A nanobody on the strand face of YabP: a study in molecular recognition

The target is YabP, a sporulation protein from Eubacteriales; the sequence shown may be only one domain of it. The surface covered by the binder is built mostly from strands, with loops at its margins. The binder is a nanobody, a single antibody domain that makes contact mainly through three loops, CDR1, CDR2 and CDR3. Both chains are numbered sequentially, so the numbers do not follow an antibody scheme.

Target sequence: MGFLEKLIRKKAPNGATAKRSRAMELHGQAIKYVTERVDENDNVVGRGGSISVRNGELLLFSSDKILLRADIASLDASYLLSGDGVVLTAPNLEEEGKERRYVAYFVYYRK

Starting nanobody sequence: QVQLQESGGGLVQPGGSLRLSCAASGTTDSLDFMGWYRQAPGKERELVASIFVGDNTFYAESVEGRFTISRDNVKNTLYLQMNSLKPEDTAMYYCRDLLTKSWGQGTQVTVSS

Structure prediction before any mutation:
Amino acid sequence: MGFLEKLIRKKAPNGATAKRSRAMELHGQAIKYVTERVDENDNVVGRGGSISVRNGELLLFSSDKILLRADIASLDASYLLSGDGVVLTAPNLEEEGKERRYVAYFVYYRK
Amino acid sequence: QVQLQESGGGLVQPGGSLRLSCAASGTTDSLDFMGWYRQAPGKERELVASIFVGDNTFYAESVEGRFTISRDNVKNTLYLQMNSLKPEDTAMYYCRDLLTKSWGQGTQVTVSS
């Protein structure tokens, strides 16, 4: 029950079909920056980027790295109430399954 | 794997322009996540610019407003247009496929009077 509960109002879907559908909504989404909450502070951990869905995985690219590679079946993707971002929570396959929670903020005027 | 070949480097006067190219070949579905890096003598390799799905971009502060990353997905070619070049832009420039972490061999850019 983290600090982000105040920012999330659309719960992540929990069925396999619904999870795939949510991930596909995010595919190709341009990202302005990514934050991670550490001890009540939101730290910017990447700038620019995009979300890509491939091979049953969601990838969050930012700056020059893959910040999150997540099996969609284990992914919680919850839009912010503002509509300008998404909270992504998953075991990060780039880090041998370490649980990660990132907020990815969308670029204005995206398609 | 992806194979990357840079070209377009050279000697240019301050204030001049160069366009670098990076031809990608091998197994690639797209150039969805690519970057240009540079390494000056005695310094670590640094990111110059990235391009992502949907042509969203990121630039290092030192080059923002002067450099433009772009790509041509038909030709599988990444570009770096470098304008208003300064002596501190002198470096070996590398392209990189950020998904596969593959590097090109580099092309030298020298900005000197």

The surface mixes several kinds of chemistry. Target Phe61 offers an exposed aromatic ring, and Gly48 and Gly49 leave room beside it. Arg47, Arg54 and Lys65 bring positive charge, Asp64 and Glu94 negative charge, and Ser50, Ser52 and Ser63 polar groups. At the edge lies a loop containing His27, Gly28 and Ala30.

In the starting design, binder Phe33 and Phe52 lay against target Phe61, while binder Asp29 paired with target Arg54 and binder Lys101 with target Glu94. Structures and outcomes alike are computed: they are likely, but no experiment has verified them.

1. The first candidate carried F33L in CDR1. Binder Phe33 had rested against target Phe61, Asp64 and Lys65. The predicted effect was negative, and the starting design remained the running best. Leu33 kept only the contact with target Phe61. A likely reason is that leucine, smaller and not aromatic, covered less of this patch.

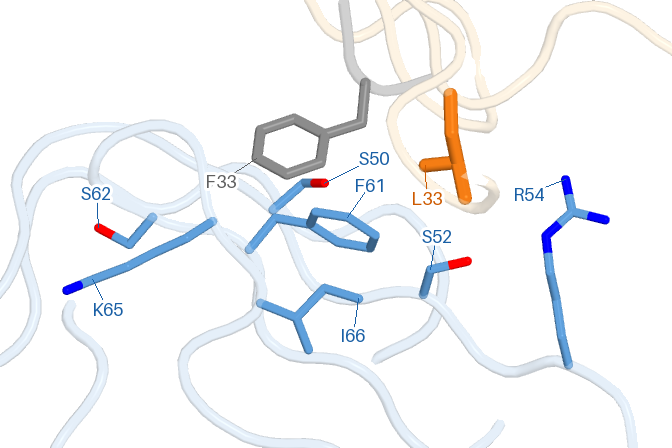
Close-up of F33L, with the old side chain in gray, the new one in orange and the target's residues, among them Phe61 and Lys65, in blue. Throughout, dashed lines are the polar contacts of just the one model drawn; some don't hold up in repeat predictions, and the text doesn't count them.

2. V53K changed a CDR2 residue at the edge of the site. Val53 had touched target Gly28, and its backbone had hydrogen-bonded to target Ser50. This candidate was predicted to bind about as tightly as the running best, which was kept. Lys53 made only faint contact with target His27 and Ser50. The added charge probably had little effect because it found no acidic partner here.

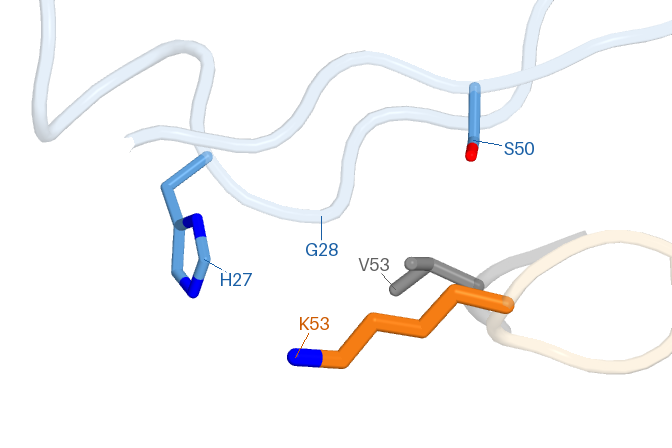
Close-up of V53K beside target His27, Gly28 and Ser50.

3. In CDR3, the change was K101Y. Lys101 had formed a salt bridge with target Glu94. The candidate was predicted to bind more weakly, so the starting design stayed in place. Tyr101 made only slight contact with target Ile66 and Glu94, and the binder shifted, moving its Phe33 from target Asp64 and Lys65 towards Ser52 and Arg54. Tyrosine has no positive charge to offer target Glu94, which may explain the loss.

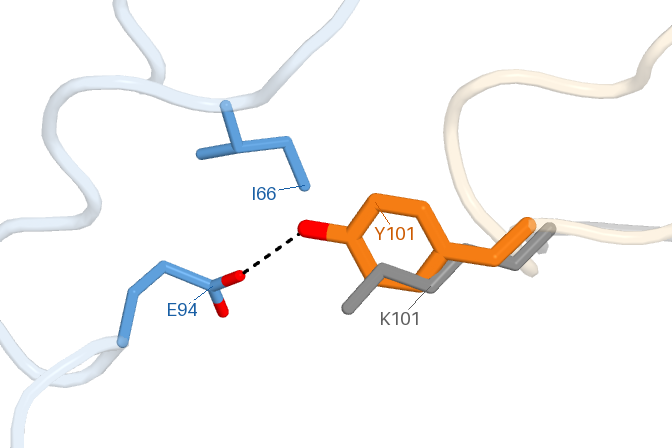
Close-up of K101Y beside target Ile66 and Glu94.

4. S50D placed an acid in CDR2, where Ser50 had used its side chain to hydrogen-bond to the backbone of target Ser63. The predicted effect was negative; the running best did not change. Asp50 sat close to target Asp64, the binder shifted, and the bond to Ser63 was gone. Repulsion between two negative charges is the probable cause.

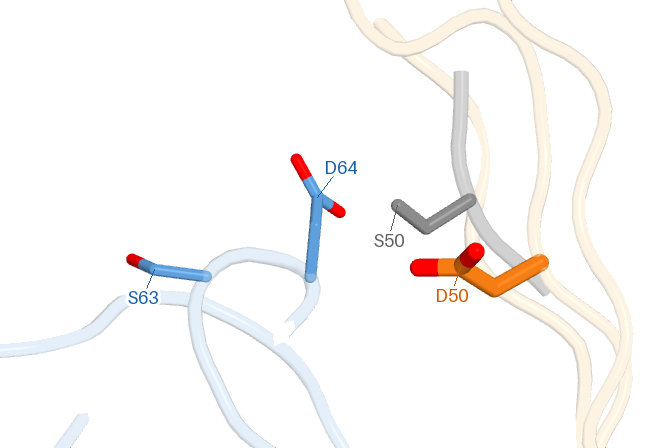
Close-up of S50D beside target Ser63 and Asp64.

5. The next candidate combined two CDR2 changes, F52Q/N56Y. Phe52 had lain across target Gly48, Gly49, Phe61, Ser62 and Ser63; Asn56 had touched target Ala30 and hydrogen-bonded to the backbone of Ile31 and Gly49. Binding was predicted to be far weaker, and the starting design was retained. The model could not place this binder with confidence, so there are no new contacts to read. Glutamine may suit the neighborhood of target Phe61 poorly, but the pair does not show which change did the harm.

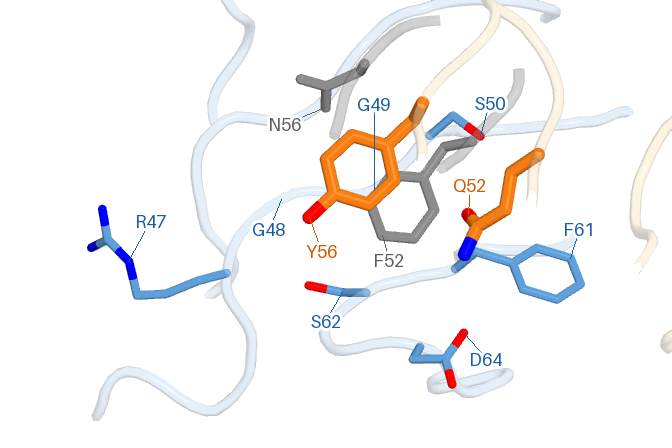
Close-up of F52Q/N56Y, with target Gly49, Phe61 and Ser62 among the residues drawn.

6. F33I/N56F changed one residue in CDR1 and one in CDR2. Phe33 had met target Phe61, Asp64 and Lys65, while Asn56 had touched target Ala30 and bonded to the backbone of Ile31 and Gly49. The predicted effect was strongly negative, leaving the running best as it was. Again no reliable placement emerged. Phenylalanine cannot replace the side-chain hydrogen bonds of asparagine, a possible factor, though the two changes were not separated.

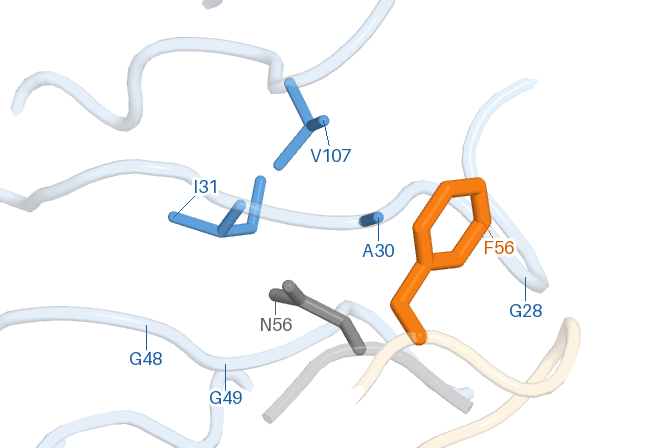
Close-up of N56F, with target Gly28, Ala30, Ile31 and Gly49 among the residues drawn.

7. F52N altered the central CDR2 aromatic by itself. Phe52 had covered target Gly48, Gly49, Phe61, Ser62 and Ser63. The candidate was predicted to bind far more weakly, and the starting design still stood. The model lost its firm placement of the binder. Since nothing else had changed, the loss belongs to this position; a small polar side chain probably cannot replace the broad aromatic contact.

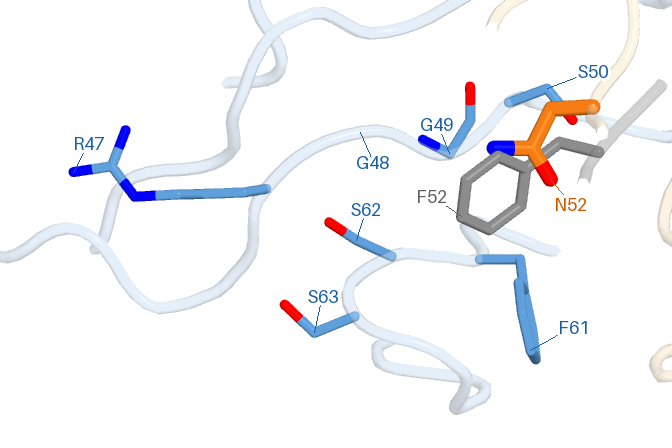
Close-up of F52N, with target Gly48, Gly49 and Phe61 among the residues drawn.

8. L98R/L99Y changed two neighbors in CDR3. Leu98 had rested against target Asp64 and Leu99 against target Phe61. Weaker binding was predicted, and the running best was unchanged. Arg98 formed a salt bridge with target Asp64, and Tyr99 moved to target Arg54 and Leu59. The binder shifted, however, and its Ser50 lost the hydrogen bond to the backbone of target Ser63. The new salt bridge apparently did not make up for the rest, but the pair cannot show which change was at fault.

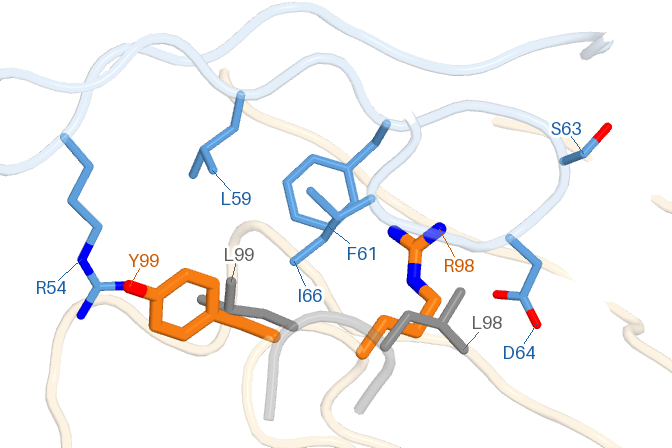
Close-up of L98R/L99Y, with target Arg54, Leu59 and Asp64 among the residues drawn.

9. V53P returned to the CDR2 edge, where Val53 had touched target Gly28 and made a backbone hydrogen bond to target Ser50. The predicted effect was negative, so the starting design was kept. Pro53 hardly met target Ser50, binder Phe33 left target Asp64 and Lys65, and binder Phe52 left target Gly48. Lysine here had also lost the backbone bond, without a predicted penalty, so the disturbed neighbors are the likelier reason; rigid proline may have caused that disturbance.

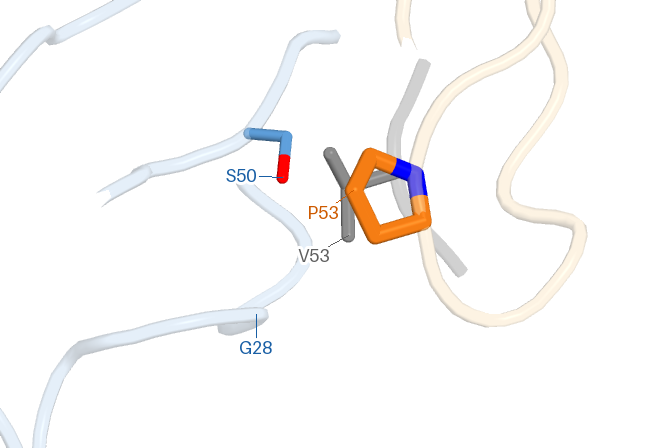
Close-up of V53P beside target Gly28 and Ser50.

10. L99I exchanged one hydrophobic CDR3 residue for another of equal size. Leu99 had touched target Phe61. The candidate was predicted to bind more weakly, and the running best stayed put. Ile99 kept that contact, yet the binder shifted: its Phe33 lost target Asp64 and Lys65, and its Tyr37 lost a hydrogen bond to target Asp64. The local contact does not explain the result; the different branching of isoleucine may have fitted less well.

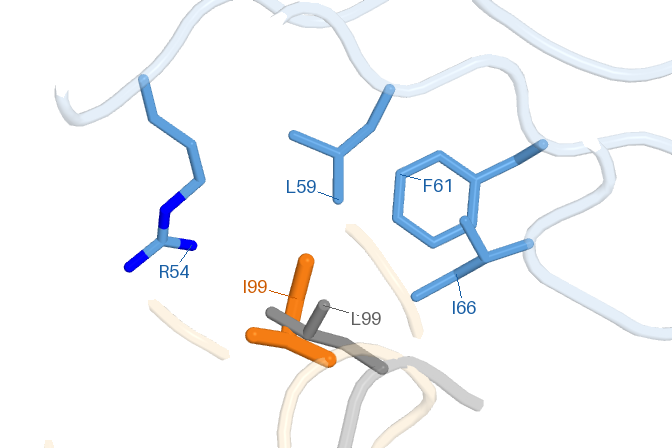
Close-up of L99I, with target Arg54, Leu59 and Phe61 among the residues drawn.

11. F52R put a long, charged side chain in CDR2 in place of Phe52, which had covered target Gly48, Gly49, Phe61, Ser62 and Ser63. Much weaker binding was predicted, and the starting design was retained. No dependable placement was found. Arginine is large, so size alone does not seem to be enough here; its charge, close to target Arg47, may also be unwelcome.

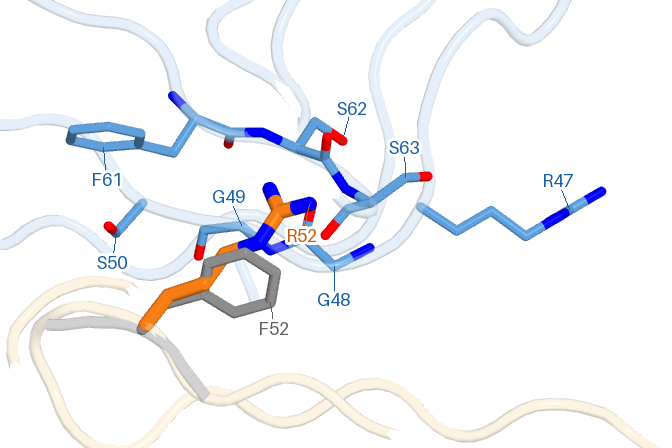
Close-up of F52R, laid onto the earlier design's pose, with target Arg47, Gly49 and Phe61 among the residues drawn.

12. F33H changed the CDR1 aromatic that had rested against target Phe61, Asp64 and Lys65. This candidate was predicted to bind more tightly and became the running best, so His33 was carried into what followed. His33 hydrogen-bonded to target Ser52 while still touching Phe61. The binder shifted, and its Ser50 lost the bond to the backbone of target Ser63. Histidine is both aromatic and polar, which probably suits a spot between a ring and a serine.

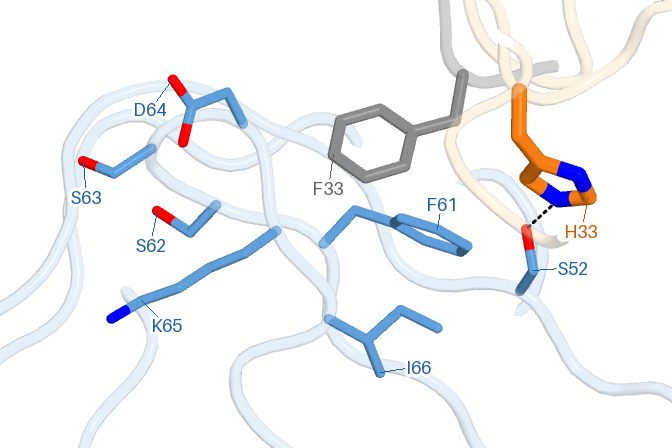
Close-up of F33H, with target Ser52 and Phe61 among the residues drawn.

13. L98R was made on the design carrying His33, in which Leu98 touched target Phe61. The predicted effect was positive, and Arg98 joined His33 in the new running best. Arg98 lay against target Phe61 and Asp64 and hydrogen-bonded to the backbone of Ser63. Its positive charge suits target Asp64, and its length probably allowed several contacts at once. The earlier pairing with L99Y had fared worse, but on a design that still had Phe33.

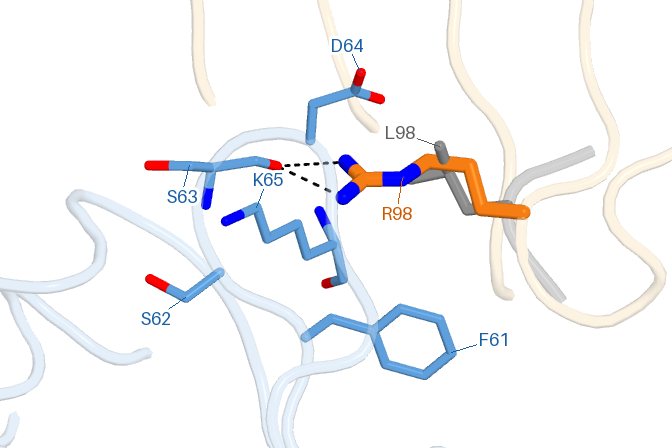
Close-up of L98R, with target Phe61, Ser63 and Asp64 among the residues drawn.

14. G54W introduced a large aromatic in CDR2, where Gly54 had made no steady contact with the target. Predicted binding was essentially unchanged, and the running best kept its glycine. Trp54 touched target Gly28, as did binder Val53, but binder Asn56 lost a hydrogen bond to target Ser50. The gain and the loss may have cancelled out.

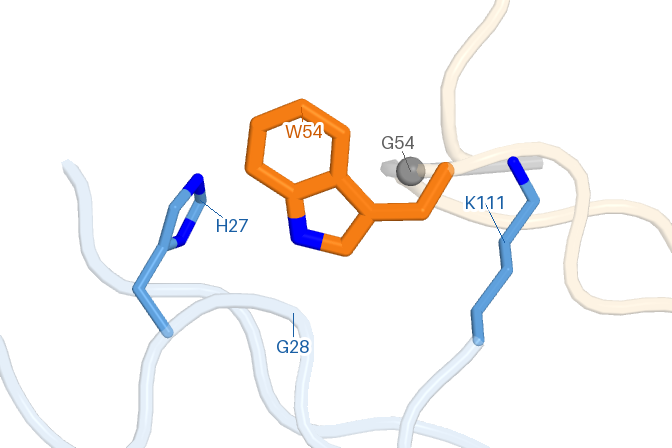
Close-up of G54W beside target His27, Gly28 and Lys111.

15. T28E/S30G changed two CDR1 residues, neither of which had touched the target steadily. The candidate was predicted to bind more tightly, and both changes entered the running best. Glu28 formed a salt bridge with target Arg54, and binder Asp29 also came to rest against that arginine. Gly30 still made no steady contact. Opposite charges offer a plausible reason, though the two changes were never tested apart.

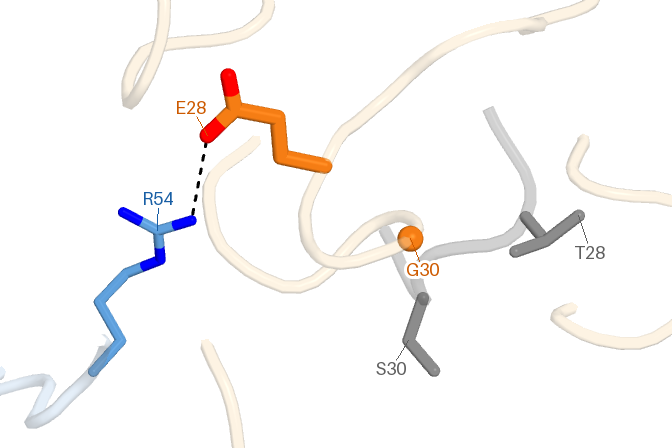
Close-up of T28E/S30G beside target Arg54, with the old binder laid onto the new pose.

16. F52V/N56R changed two CDR2 residues. Phe52 now covered target Gly49, Ser50 and Phe61, while Asn56 touched Ala30 and hydrogen-bonded to Ser50 and to the backbone of Gly28. Binding was predicted to be far weaker, and the running best held. The binder could not be placed reliably. Valine is hydrophobic but smaller and not aromatic, and arginine is far bulkier than asparagine; either might be responsible.

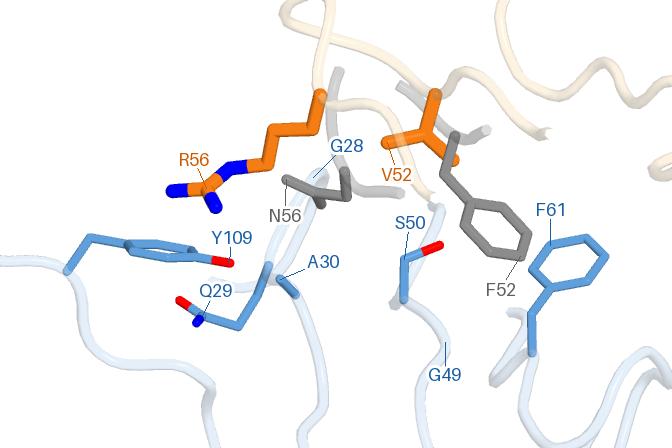
Close-up of F52V/N56R, with target Gly28, Ala30, Ser50 and Phe61 among the residues drawn.

17. R98K kept the positive charge in CDR3. Arg98 had touched target Phe61 and Asp64 and hydrogen-bonded to the backbone of Ser63 and Lys65. The predicted effect was negative, so arginine stayed. Lys98 touched target Phe61 and formed a salt bridge with Asp64, but both backbone hydrogen bonds were lost. Charge alone therefore seems insufficient; arginine can form more hydrogen bonds than lysine.

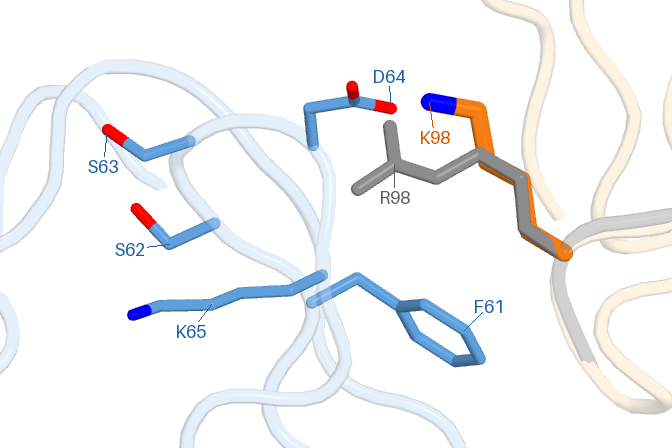
Close-up of R98K, with target Phe61, Ser63, Asp64 and Lys65 among the residues drawn.

18. F58Y added a hydroxyl group to a CDR2 aromatic that had touched target Arg47 and Gly48. The candidate was predicted to bind about as tightly as the running best, which kept Phe58. Tyr58 still met target Gly48 but no longer Arg47. The ring remained, and the hydroxyl made no recorded bond to the target, which fits the lack of change.

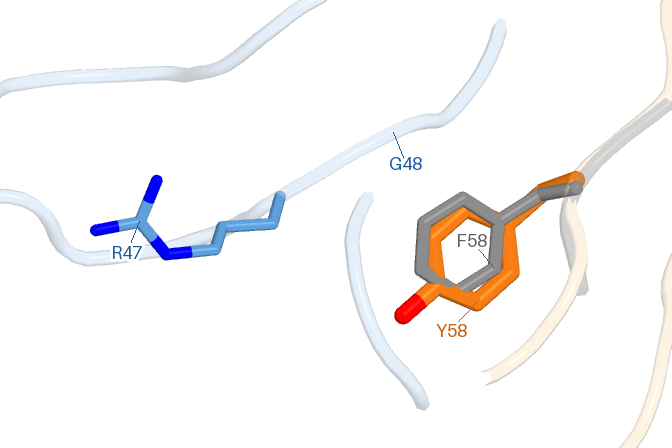
Close-up of F58Y beside target Arg47 and Gly48.

The overall best was the candidate of paragraph 15, which carries T28E, S30G, F33H and L98R. It is predicted to bind far more tightly than the starting design, and its modelled interface is confident.

Final nanobody sequence: QVQLQESGGGLVQPGGSLRLSCAASGTEDGLDHMGWYRQAPGKERELVASIFVGDNTFYAESVEGRFTISRDNVKNTLYLQMNSLKPEDTAMYYCRDRLTKSWGQGTQVTVSS

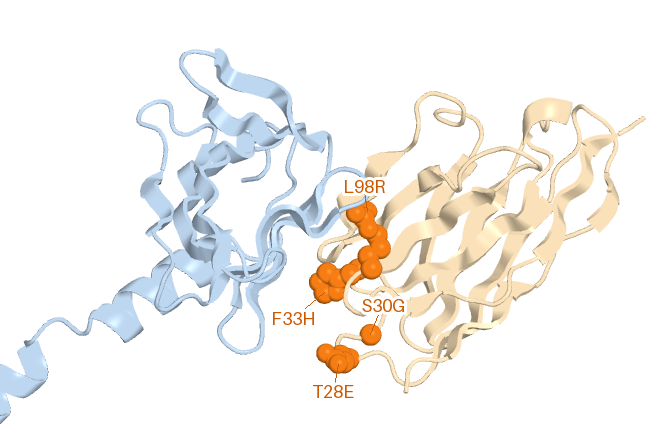
The whole final complex, with the target in pale blue, the binder in pale orange and the side chains that differ from the start as orange spheres.

What this target wants from a binder

The predictions favor an aromatic center with matched charges around it. Position 52 appears to need phenylalanine against target Phe61 and the neighboring glycines: asparagine and arginine each failed badly alone, and glutamine and valine did so in pairs. Position 33 favors histidine, which reaches both target Ser52 and Phe61; phenylalanine ranked lower, and leucine lower still.

Position 98 favors arginine once His33 is present, for its contact with target Asp64 and its bonds to the backbone nearby; lysine was a poorer substitute. Lys101 should stay opposite target Glu94. An acid at position 28 probably helps by meeting target Arg54, although it was tested only together with S30G. Leucine is the safest choice at position 99, since isoleucine was worse and tyrosine was tried only in a losing pair. Asn56 is best kept for its hydrogen bonds, with some doubt, because every change there came with another.

Other positions are more forgiving. Lysine at 53, tryptophan at 54 and tyrosine at 58 changed little, though proline at 53 was unfavorable. The predictions advise against an acid at position 50, near target Asp64, and against giving up the aromatic ring at position 52.